Side-chain changes in a nanobody against a phage DUF3310 protein

The target, a DUF3310 domain-containing protein from an unclassified Caudoviricetes phage: MNKDMVNHPSHYNKGKYEVIDVIEDWRLGFSLGNAIKYIARCEHKGNKKQDLEKAMFYVKRFYEKQIQEPLHEEGYNIKLENVLNDWGLSPMLTLSIYYIYRYALGLEHINIMIEVHRLLSIESEKEE

The starting nanobody: EVQLVESGGGLVQAGGSLRLSCVASGISLRNSVNAWYRQPPGNERDWVATIDGSDTLYADSVKGRFTVSRDNAKNTLYLQMNSLEPEDTATYYCWDRKYDIWGQGTLVTVSS

Folding the sequences together gives this model.
């Protein structure tokens, strides 16, 4: 039994870091902002696979259209580490947010979104 | 057989140090992404640290006290834990992205 007994953290966050505040602070546009939204909510709504498919759609859209967004290499006010600790997501979802954040910092090439899509796909396949 | 096995847990007084090991067998940690998580008694599993190549990231509660590292030659992931506090009491798990697998965990108890 190698799977985490708690495959779905019991809550999305404790009200410390709201999804919309994170999206706005990290200056994410429409596609990546929606990707973050669906990643963050998928373990709370009882329709995780559908939410992950929506996140995958927006990640794929971002990559396929080669969307350009401002990058802020000096960082953002809301720290990634605090969001990850607050949201308590599965490891695949945590890595997905980590890579999106690194892209927003200018630390990753847009091709990282291929890996984000793959991580989300793996996580969605754990659902029935 | 593919597995991760944690070791190095135990009872330690506050302020003390422990080094956890996670030995991989049947898989290679080379070029993977690995993480440490911990589950305090009666609580959910919390993220602790991630290592991705030379990049490392830590939860704020452990930053500056814990260090994650990997020895590819020994196929082993490490967590060096210094300045331990009672709040660090938990079962510690390692995770591997390549195979999406967990170890069985090693218990760390920090007494005051």
């Amino acid at each position: 039994m190698n799977k985490d007994m708690v495959n779905h953290p019991s809550h999305y966050n404790k009200g410390k870091y709201e999804v919309i505040d994170v999206i706005e602070d990290w200056r994410l546009g429409f596609s990546l902002g929606n990707a973050i939204k669906y990643i963050a909510r998928c373990e709370h709504k009882g329709n995780k696979k559908q939410d992950l498919e929506k996140a995958m759609f927006y990640v794929k859209r971002f990559y396929e259209k080669q969307i350009q967004e401002p990058l802020h290499e000096e960082g953002y006010n809301i720290k990634l580490e605090n969001v990850l600790n607050d949201w308590g997501l599965s490891p695949m979802l945590t890595l997905s947010i980590y890579y999106i954040y690194r892209y927003a910092l200018g630390l990753e090439h847009i091709n990282i979104m291929i890996e984000v899509h793959r991580l989300l796909s793996i996580e969605s396949e754990k659902e029935e | 057989e593919v597995q991760l096995v944690e070791s190095g847990g135990g009872l330690v007084q506050a302020g003390g140090s422990l080094r956890l090991s996670c030995v991989a067998s049947g898989i290679s940690l080379r070029n993977s992404v690995n993480a440490w998580y911990r589950q305090p008694p009666g609580n959910e599993r919390d993220w602790v640290a991630t290592i991705d190549g030379s990049d490392t990231l830590y939860a704020d509660s452990v930053k500056g006290r814990f260090t994650v590292s990997r020895d590819n030659a020994k196929n082993t992931l490490y967590l060096q834990m210094n300045s331990l506090e009672p709040e660090d009491t938990a079962t510690y798990y390692c995770w591997d992205r390549k195979y999406d697998i967990w170890g069985q965990g090693t218990l760390v108890t920090v007494s005051s």

The site was mostly helical. The target's P91, M92 and L95 formed a hydrophobic patch, with Y98, Y99 and R102 further along the chain, L80, E81 and L84 on one flank, and E115, R118 and K126 on another. The nanobody met this surface with all three CDRs and several framework residues. Residues are numbered sequentially along each chain, not by an antibody scheme. All the structures were computed, and every statement about binding is a prediction drawn from a modeled interface, not a measurement. Each mutant was made from the current lead, initially the starting design, and compared with it.

The first mutant was D100->S, in CDR3. The aspartate had packed against the target's M92 and formed a salt bridge with K126. The predicted effect was negative, and the change was dropped. The model could no longer place the nanobody with confidence, so there were no new contacts to read. Serine is shorter and uncharged, and losing the pairing with K126 was the likely cost.

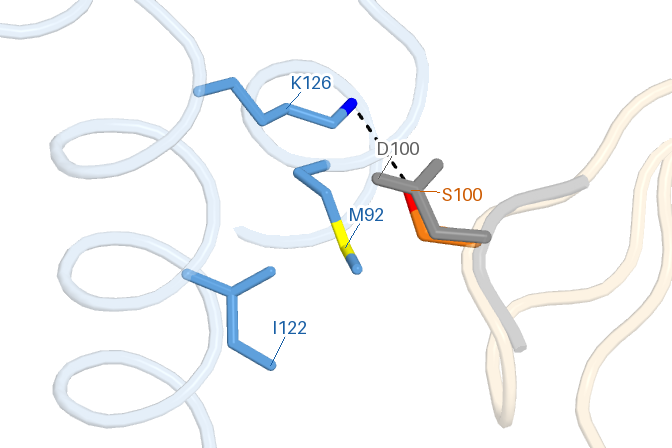
D100->S beside the target's M92, I122 and K126, with the old side chain in gray, the new one in orange and target residues in blue. Dashes in these pictures mark polar contacts in a single prediction; the description keeps to bonds found in a majority of the models.

Next door, I101->V trimmed a CDR3 residue that had made no consistent contact with the target. This mutant was less likely to bind, by the model. No dependable pose emerged, and the contacts did not explain why. The isoleucine may have helped to shape the loop from within.

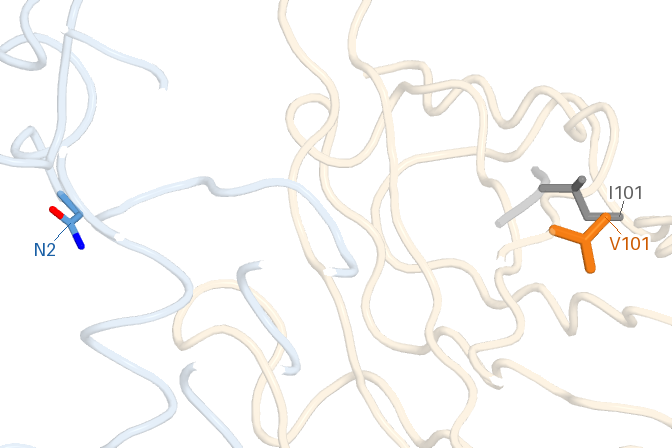
I101->V, shown with the target's N2.

In CDR2, D52->M replaced an aspartate that had been hydrogen-bonded to the target's Y99. Predicted binding fell, and the starting design remained the current lead. The placement of the mutant was uncertain. Methionine cannot reproduce a carboxylate's hydrogen bond to a tyrosine hydroxyl, and in this pose its long, flexible side chain may have offered little in exchange.

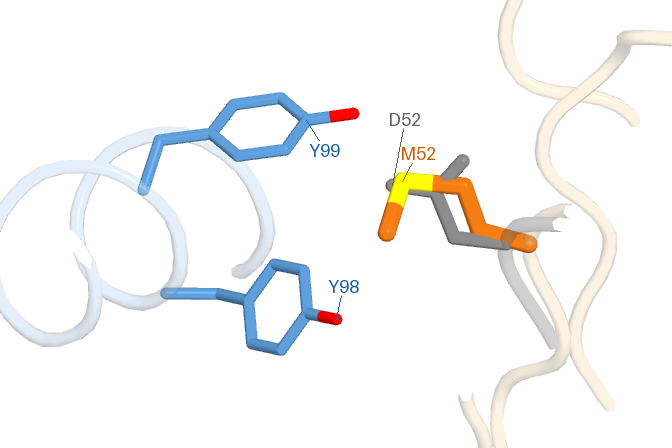
D52->M laid onto the earlier design's pose, with the target's Y98 and Y99.

The change T50->Y, also in CDR2, altered a residue that had only grazed the target's L95. The model judged it less likely to bind and found no convincing arrangement for the complex. A light contact does not guarantee spare room, and the ring was perhaps too large for the space between the nanobody's sheet and the target helix.

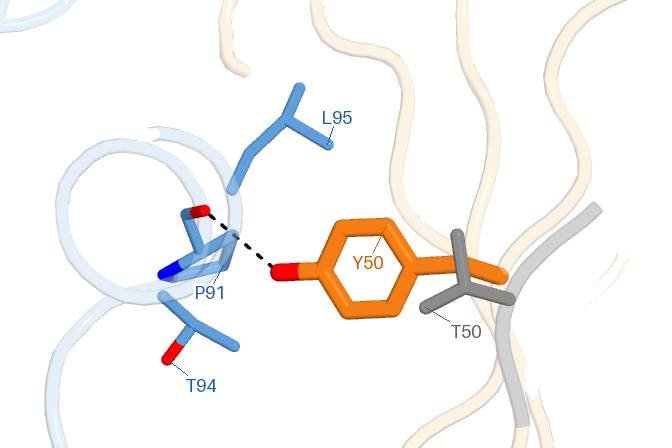
T50->Y with the target's P91, T94 and L95.

At the far end of CDR2 came A59->T, where the alanine had just brushed the target's N85. The predicted effect was strongly positive, and this mutant became the current lead. The threonine lightly touched both E81 and N85 of the target, while the nanobody's K63, already salt-bridged to E81, now packed against it too. These were modest additions for so large a gain. A small hydroxyl-bearing side chain plausibly suited this polar edge and helped its neighbors settle.

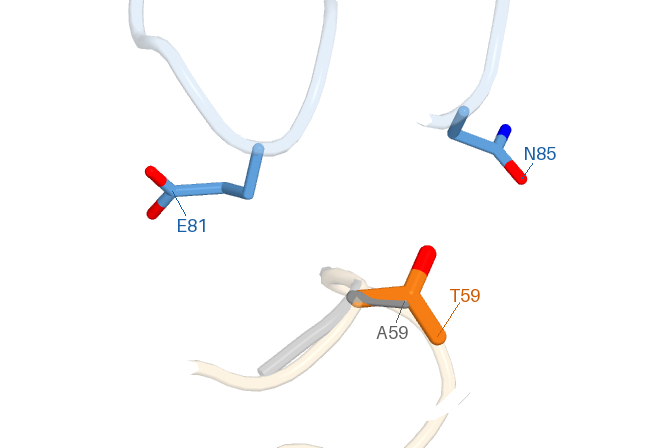
A59->T with the target's E81 and N85.

Back in CDR3, R97->Y exchanged an arginine with mixed surroundings. It had lain against the target's M92, L95 and L119 and formed a salt bridge with E115, but it also sat near the like charge of R118. By the model, the mutant was much less likely to bind, so it was set aside. The tyrosine packed against L95, E115 and L119 and hydrogen-bonded to E115, but the M92 contact and the salt bridge were gone. Elsewhere, the nanobody's D52 came close to the target's acidic E108. A rigid, bulky ring may have kept the two surfaces from seating well.

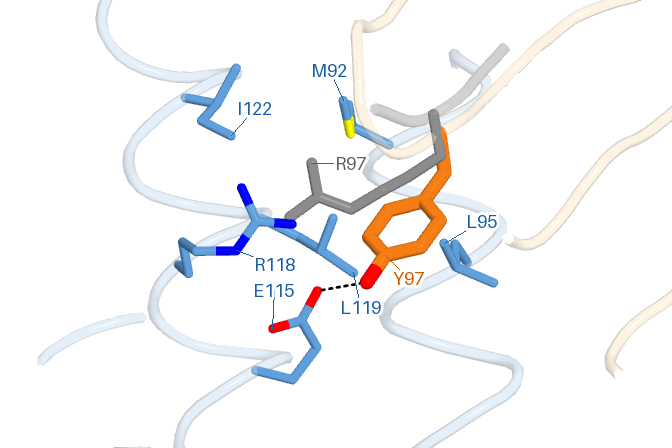
R97->Y among the target's M92, L95, E115, R118 and L119.

With D55->W, CDR2 gave up an aspartate that had formed a salt bridge with the target's R102. The predicted effect was strongly negative. No reliable pose was found. Tryptophan can stack against arginine in principle, but here the loss of the charge pair, the added bulk or both probably outweighed any such benefit.

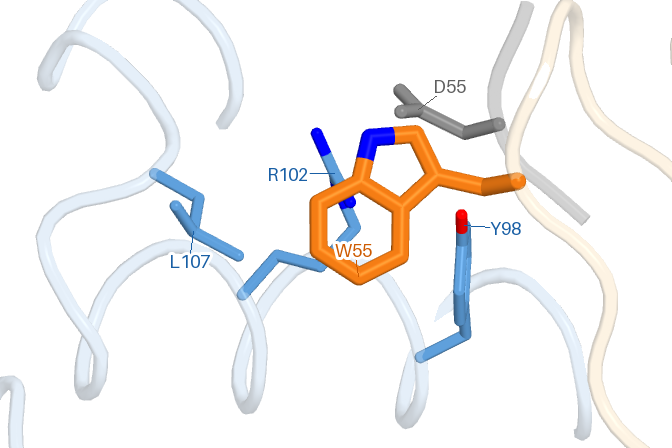
D55->W with the target's Y98, R102 and L107.

The nanobody's own Y99, in CDR3, had no lasting contact with the target, and the next mutant was Y99->K. It was more likely to bind, by the model, and took over as the current lead, carrying T59 with it. The lysine made no lasting contact either, so the interface offered no direct explanation. An effect on the loop's conformation or overall charge was possible.

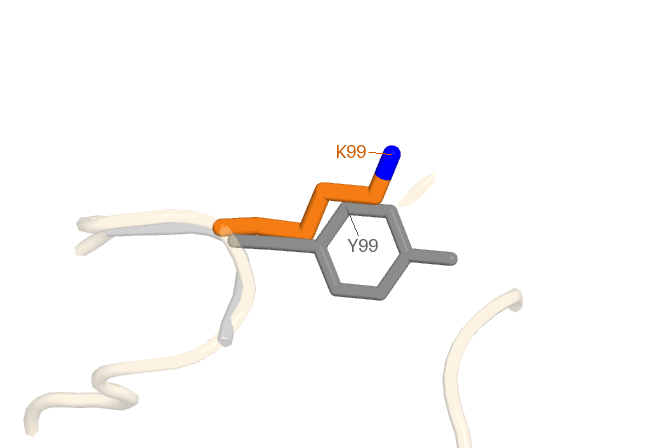
Y99->K in the nanobody, with no target residue near enough to be drawn.

In CDR1, V33->I added one carbon to a valine that had rested on the target's L95. Predicted binding dropped sharply, and valine stayed. The isoleucine kept L95 and reached the target's Y99, but the hydrogen bond from the nanobody's D52 to that tyrosine disappeared. The nanobody's D100 also moved away from the target's E123, a like charge it had been near in the current lead, though that evidently did not compensate. The extra methyl group may have nudged Y99 out of its polar pairing.

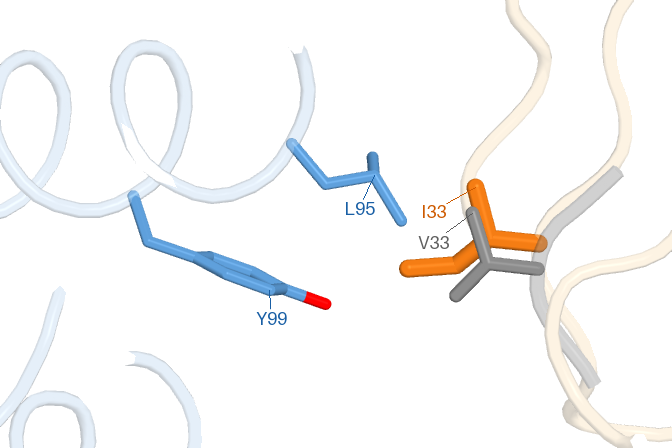
V33->I with the target's L95 and Y99.

The change R97->K kept the positive charge of the arginine, which still touched the target's M92, L95 and L119 and lay between E115 and R118. The predicted effect was neutral, and the current lead was unchanged. Lysine preserved the L95 contact, the salt bridge with E115 and the unfavorable closeness to R118, but lost M92 and L119. That suggested the arginine's wider packing had been worth little.

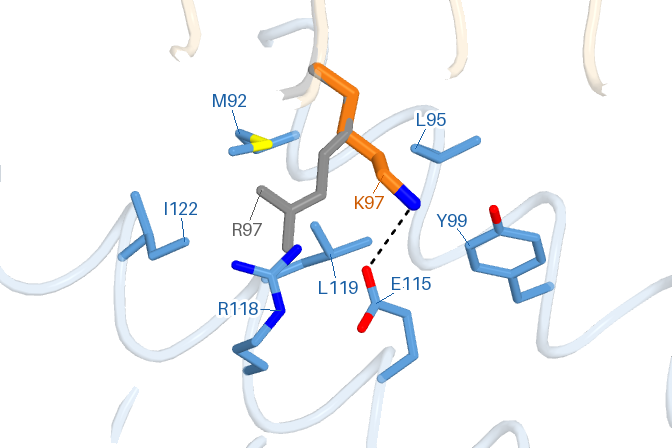
R97->K with the target's M92, L95, E115, R118 and L119.

Position 100 was revisited with D100->Q. The aspartate still lay on the target's M92 and paired with K126, with E123 nearby. The model rated this mutant far less likely to bind and could not settle on a pose. Glutamine would have relieved any repulsion from E123 and could still form hydrogen bonds. Since both it and the smaller serine had lost ground, the negative charge facing K126 was probably what mattered.

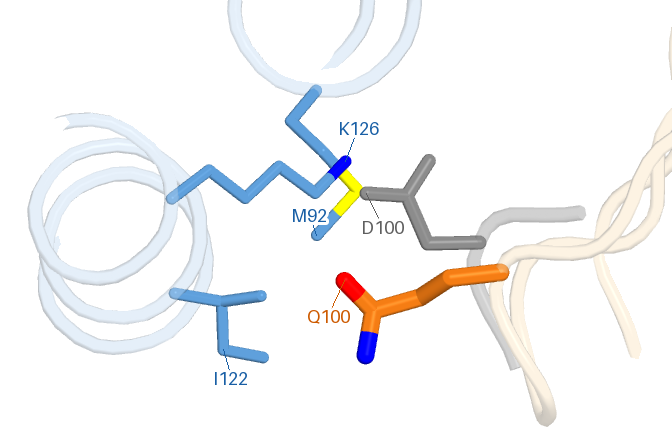
D100->Q with the target's M92, I122 and K126.

Then R97->S removed most of the side chain that had spanned the target's M92, L95 and L119, bridged to E115 and approached R118. The predicted effect was positive, and the serine joined T59 and K99 in the current lead. It made only glancing contact with M92, L95 and R118, and the nanobody shifted its pose. In CDR2, D52 traded its hydrogen bond to the target's Y99 for one to Y98. Tyrosine had also removed the charge and fared much worse, so relief from R118 could not be the whole story. More likely, a small residue gave the nanobody room to reseat, and the E115 salt bridge had been partly offset by repulsion all along.

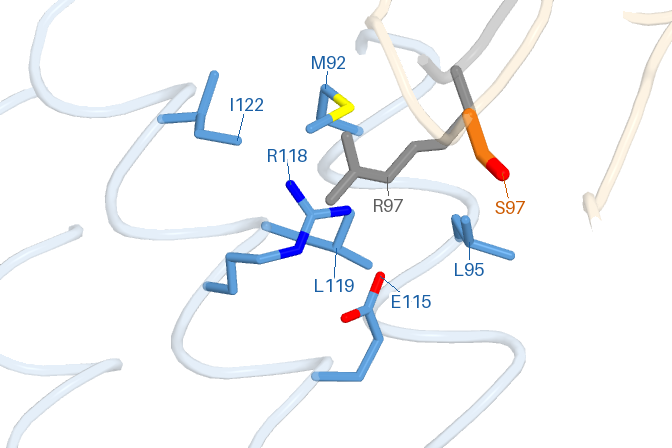
R97->S with the target's M92, L95, E115, R118 and L119.

On this new background, V33->Y put a ring in place of the valine that sat against the target's L95. Predicted binding was essentially unchanged, and the change was not kept. The tyrosine packed against L95 and Y98 of the target. Size alone therefore could not explain the earlier isoleucine result. The ring may have found room by reaching toward Y98 instead of Y99, although the two mutants were made in different poses.

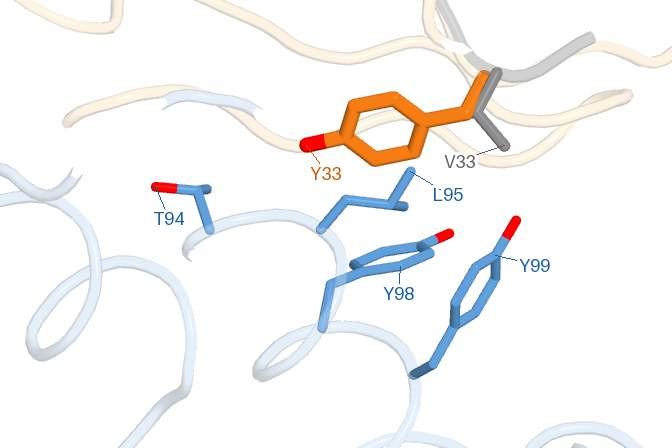
V33->Y with the target's T94, L95, Y98 and Y99.

In CDR2, L57->M replaced a leucine that had packed against the target's L80 and E81. The mutant was less likely to bind, by the model. Methionine held on to L80 and touched Y98, but lost E81. An unbranched, more flexible chain probably filled this spot less snugly.

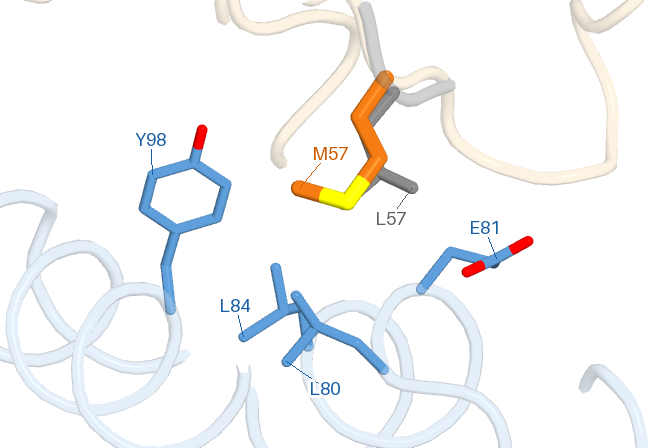
L57->M with the target's L80, E81, L84 and Y98.

By the time of D52->L, the aspartate was packed against and hydrogen-bonded to the target's Y98, salt-bridged to R102 and close to the like charge of E108. The model saw no real difference, so aspartate was retained. Leucine packed against the target's Y98, Y99 and R102, and the nanobody's T50 gained a contact with Y98. Hydrophobic packing and relief from E108 seemed to balance the lost polar bonds. Methionine had been unfavorable here, but it differed in shape and had been tried before the pose shifted.

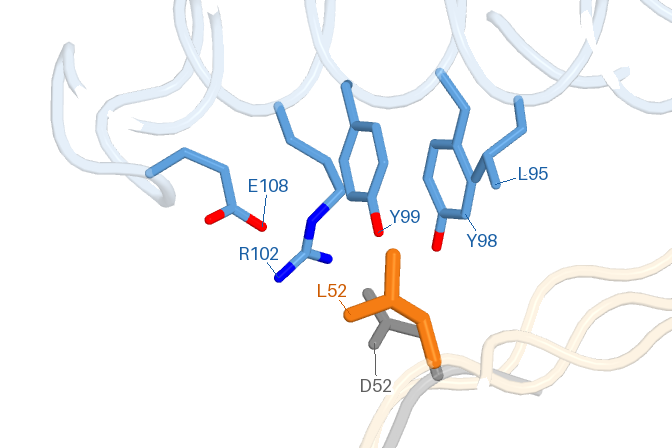
D52->L with the target's L95, Y98, Y99, R102 and E108.

The change Y58->T shortened a CDR2 residue that had only skimmed the target's E81. Its predicted effect was negligible, and it was not carried forward. Threonine skimmed E81 in the same way, while the nanobody's K63 lost its packing against that glutamate. The ring apparently contributed little to the interface.

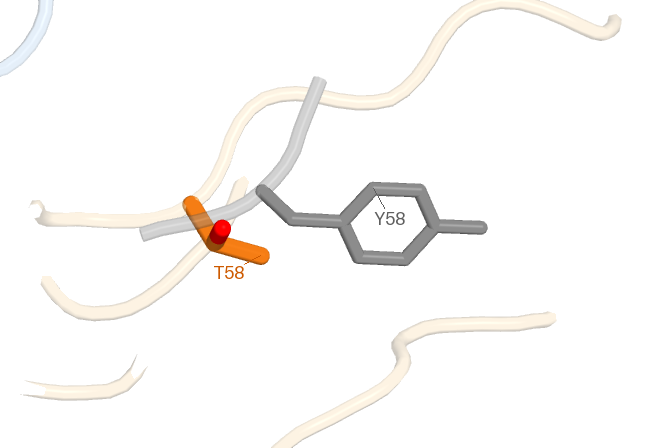
Y58->T, with no target residue close enough to appear.

The isomer swap L57->I again altered the leucine lying against the target's L80 and E81. By the model, binding was about as likely as before, and leucine stayed. Isoleucine kept both contacts. Taken with the methionine result, this pointed to a preference for a compact, branched hydrophobic side chain, wherever the branch fell.

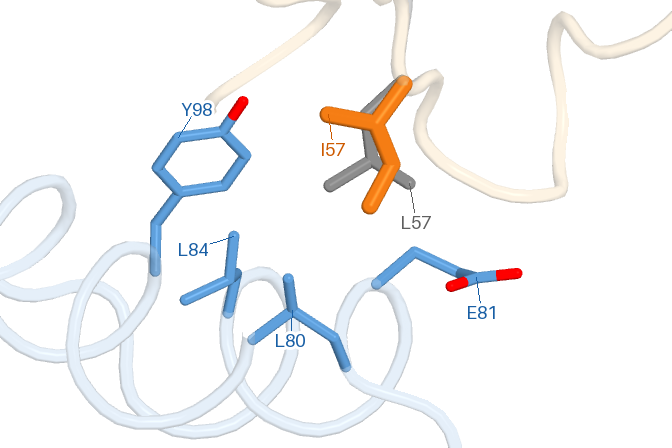
L57->I with the target's L80, E81, L84 and Y98.

The best design overall was the R97->S mutant, which also carried A59->T and Y99->K. It was far more likely to bind than the starting nanobody, by the model, and its interface was predicted with confidence. In that complex, T59 formed a hydrogen bond with the target's N85.

The final sequence: EVQLVESGGGLVQAGGSLRLSCVASGISLRNSVNAWYRQPPGNERDWVATIDGSDTLYTDSVKGRFTVSRDNAKNTLYLQMNSLEPEDTATYYCWDSKKDIWGQGTLVTVSS

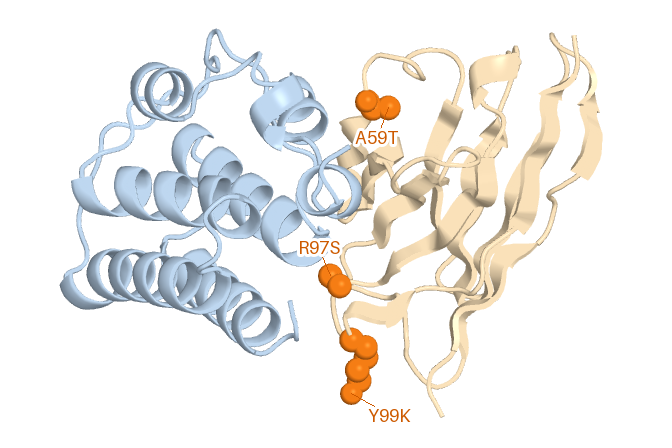
The whole final complex, with the target in pale blue, the nanobody in pale orange and the side chains that differ from the start as orange spheres.

The predictions favored a hydrophobic center with well-matched polar edges. The nanobody's Y37, W95 and W102 covered the target's P91, with W95 extending over M92 and L95, while W47 and K63 engaged the flank around E81. None of these was varied, so their importance rested on contacts alone. The mutants supported aspartates at nanobody positions 55 and 100, facing the target's R102 and K126, a branched aliphatic residue at 57 against L80 and E81, threonine at 59 beside N85, and a small residue such as serine at 97. Lysine at 99 and isoleucine at 101 were preferred for reasons the contacts did not reveal. In the final pose, position 33 accepted valine or tyrosine, 52 aspartate or leucine, and 58 tyrosine or threonine. The model disfavored giving up the acid at 55 or 100, aromatic bulk at 50 or 97, methionine at 57 and, at least in the earlier pose, isoleucine at 33 and methionine at 52.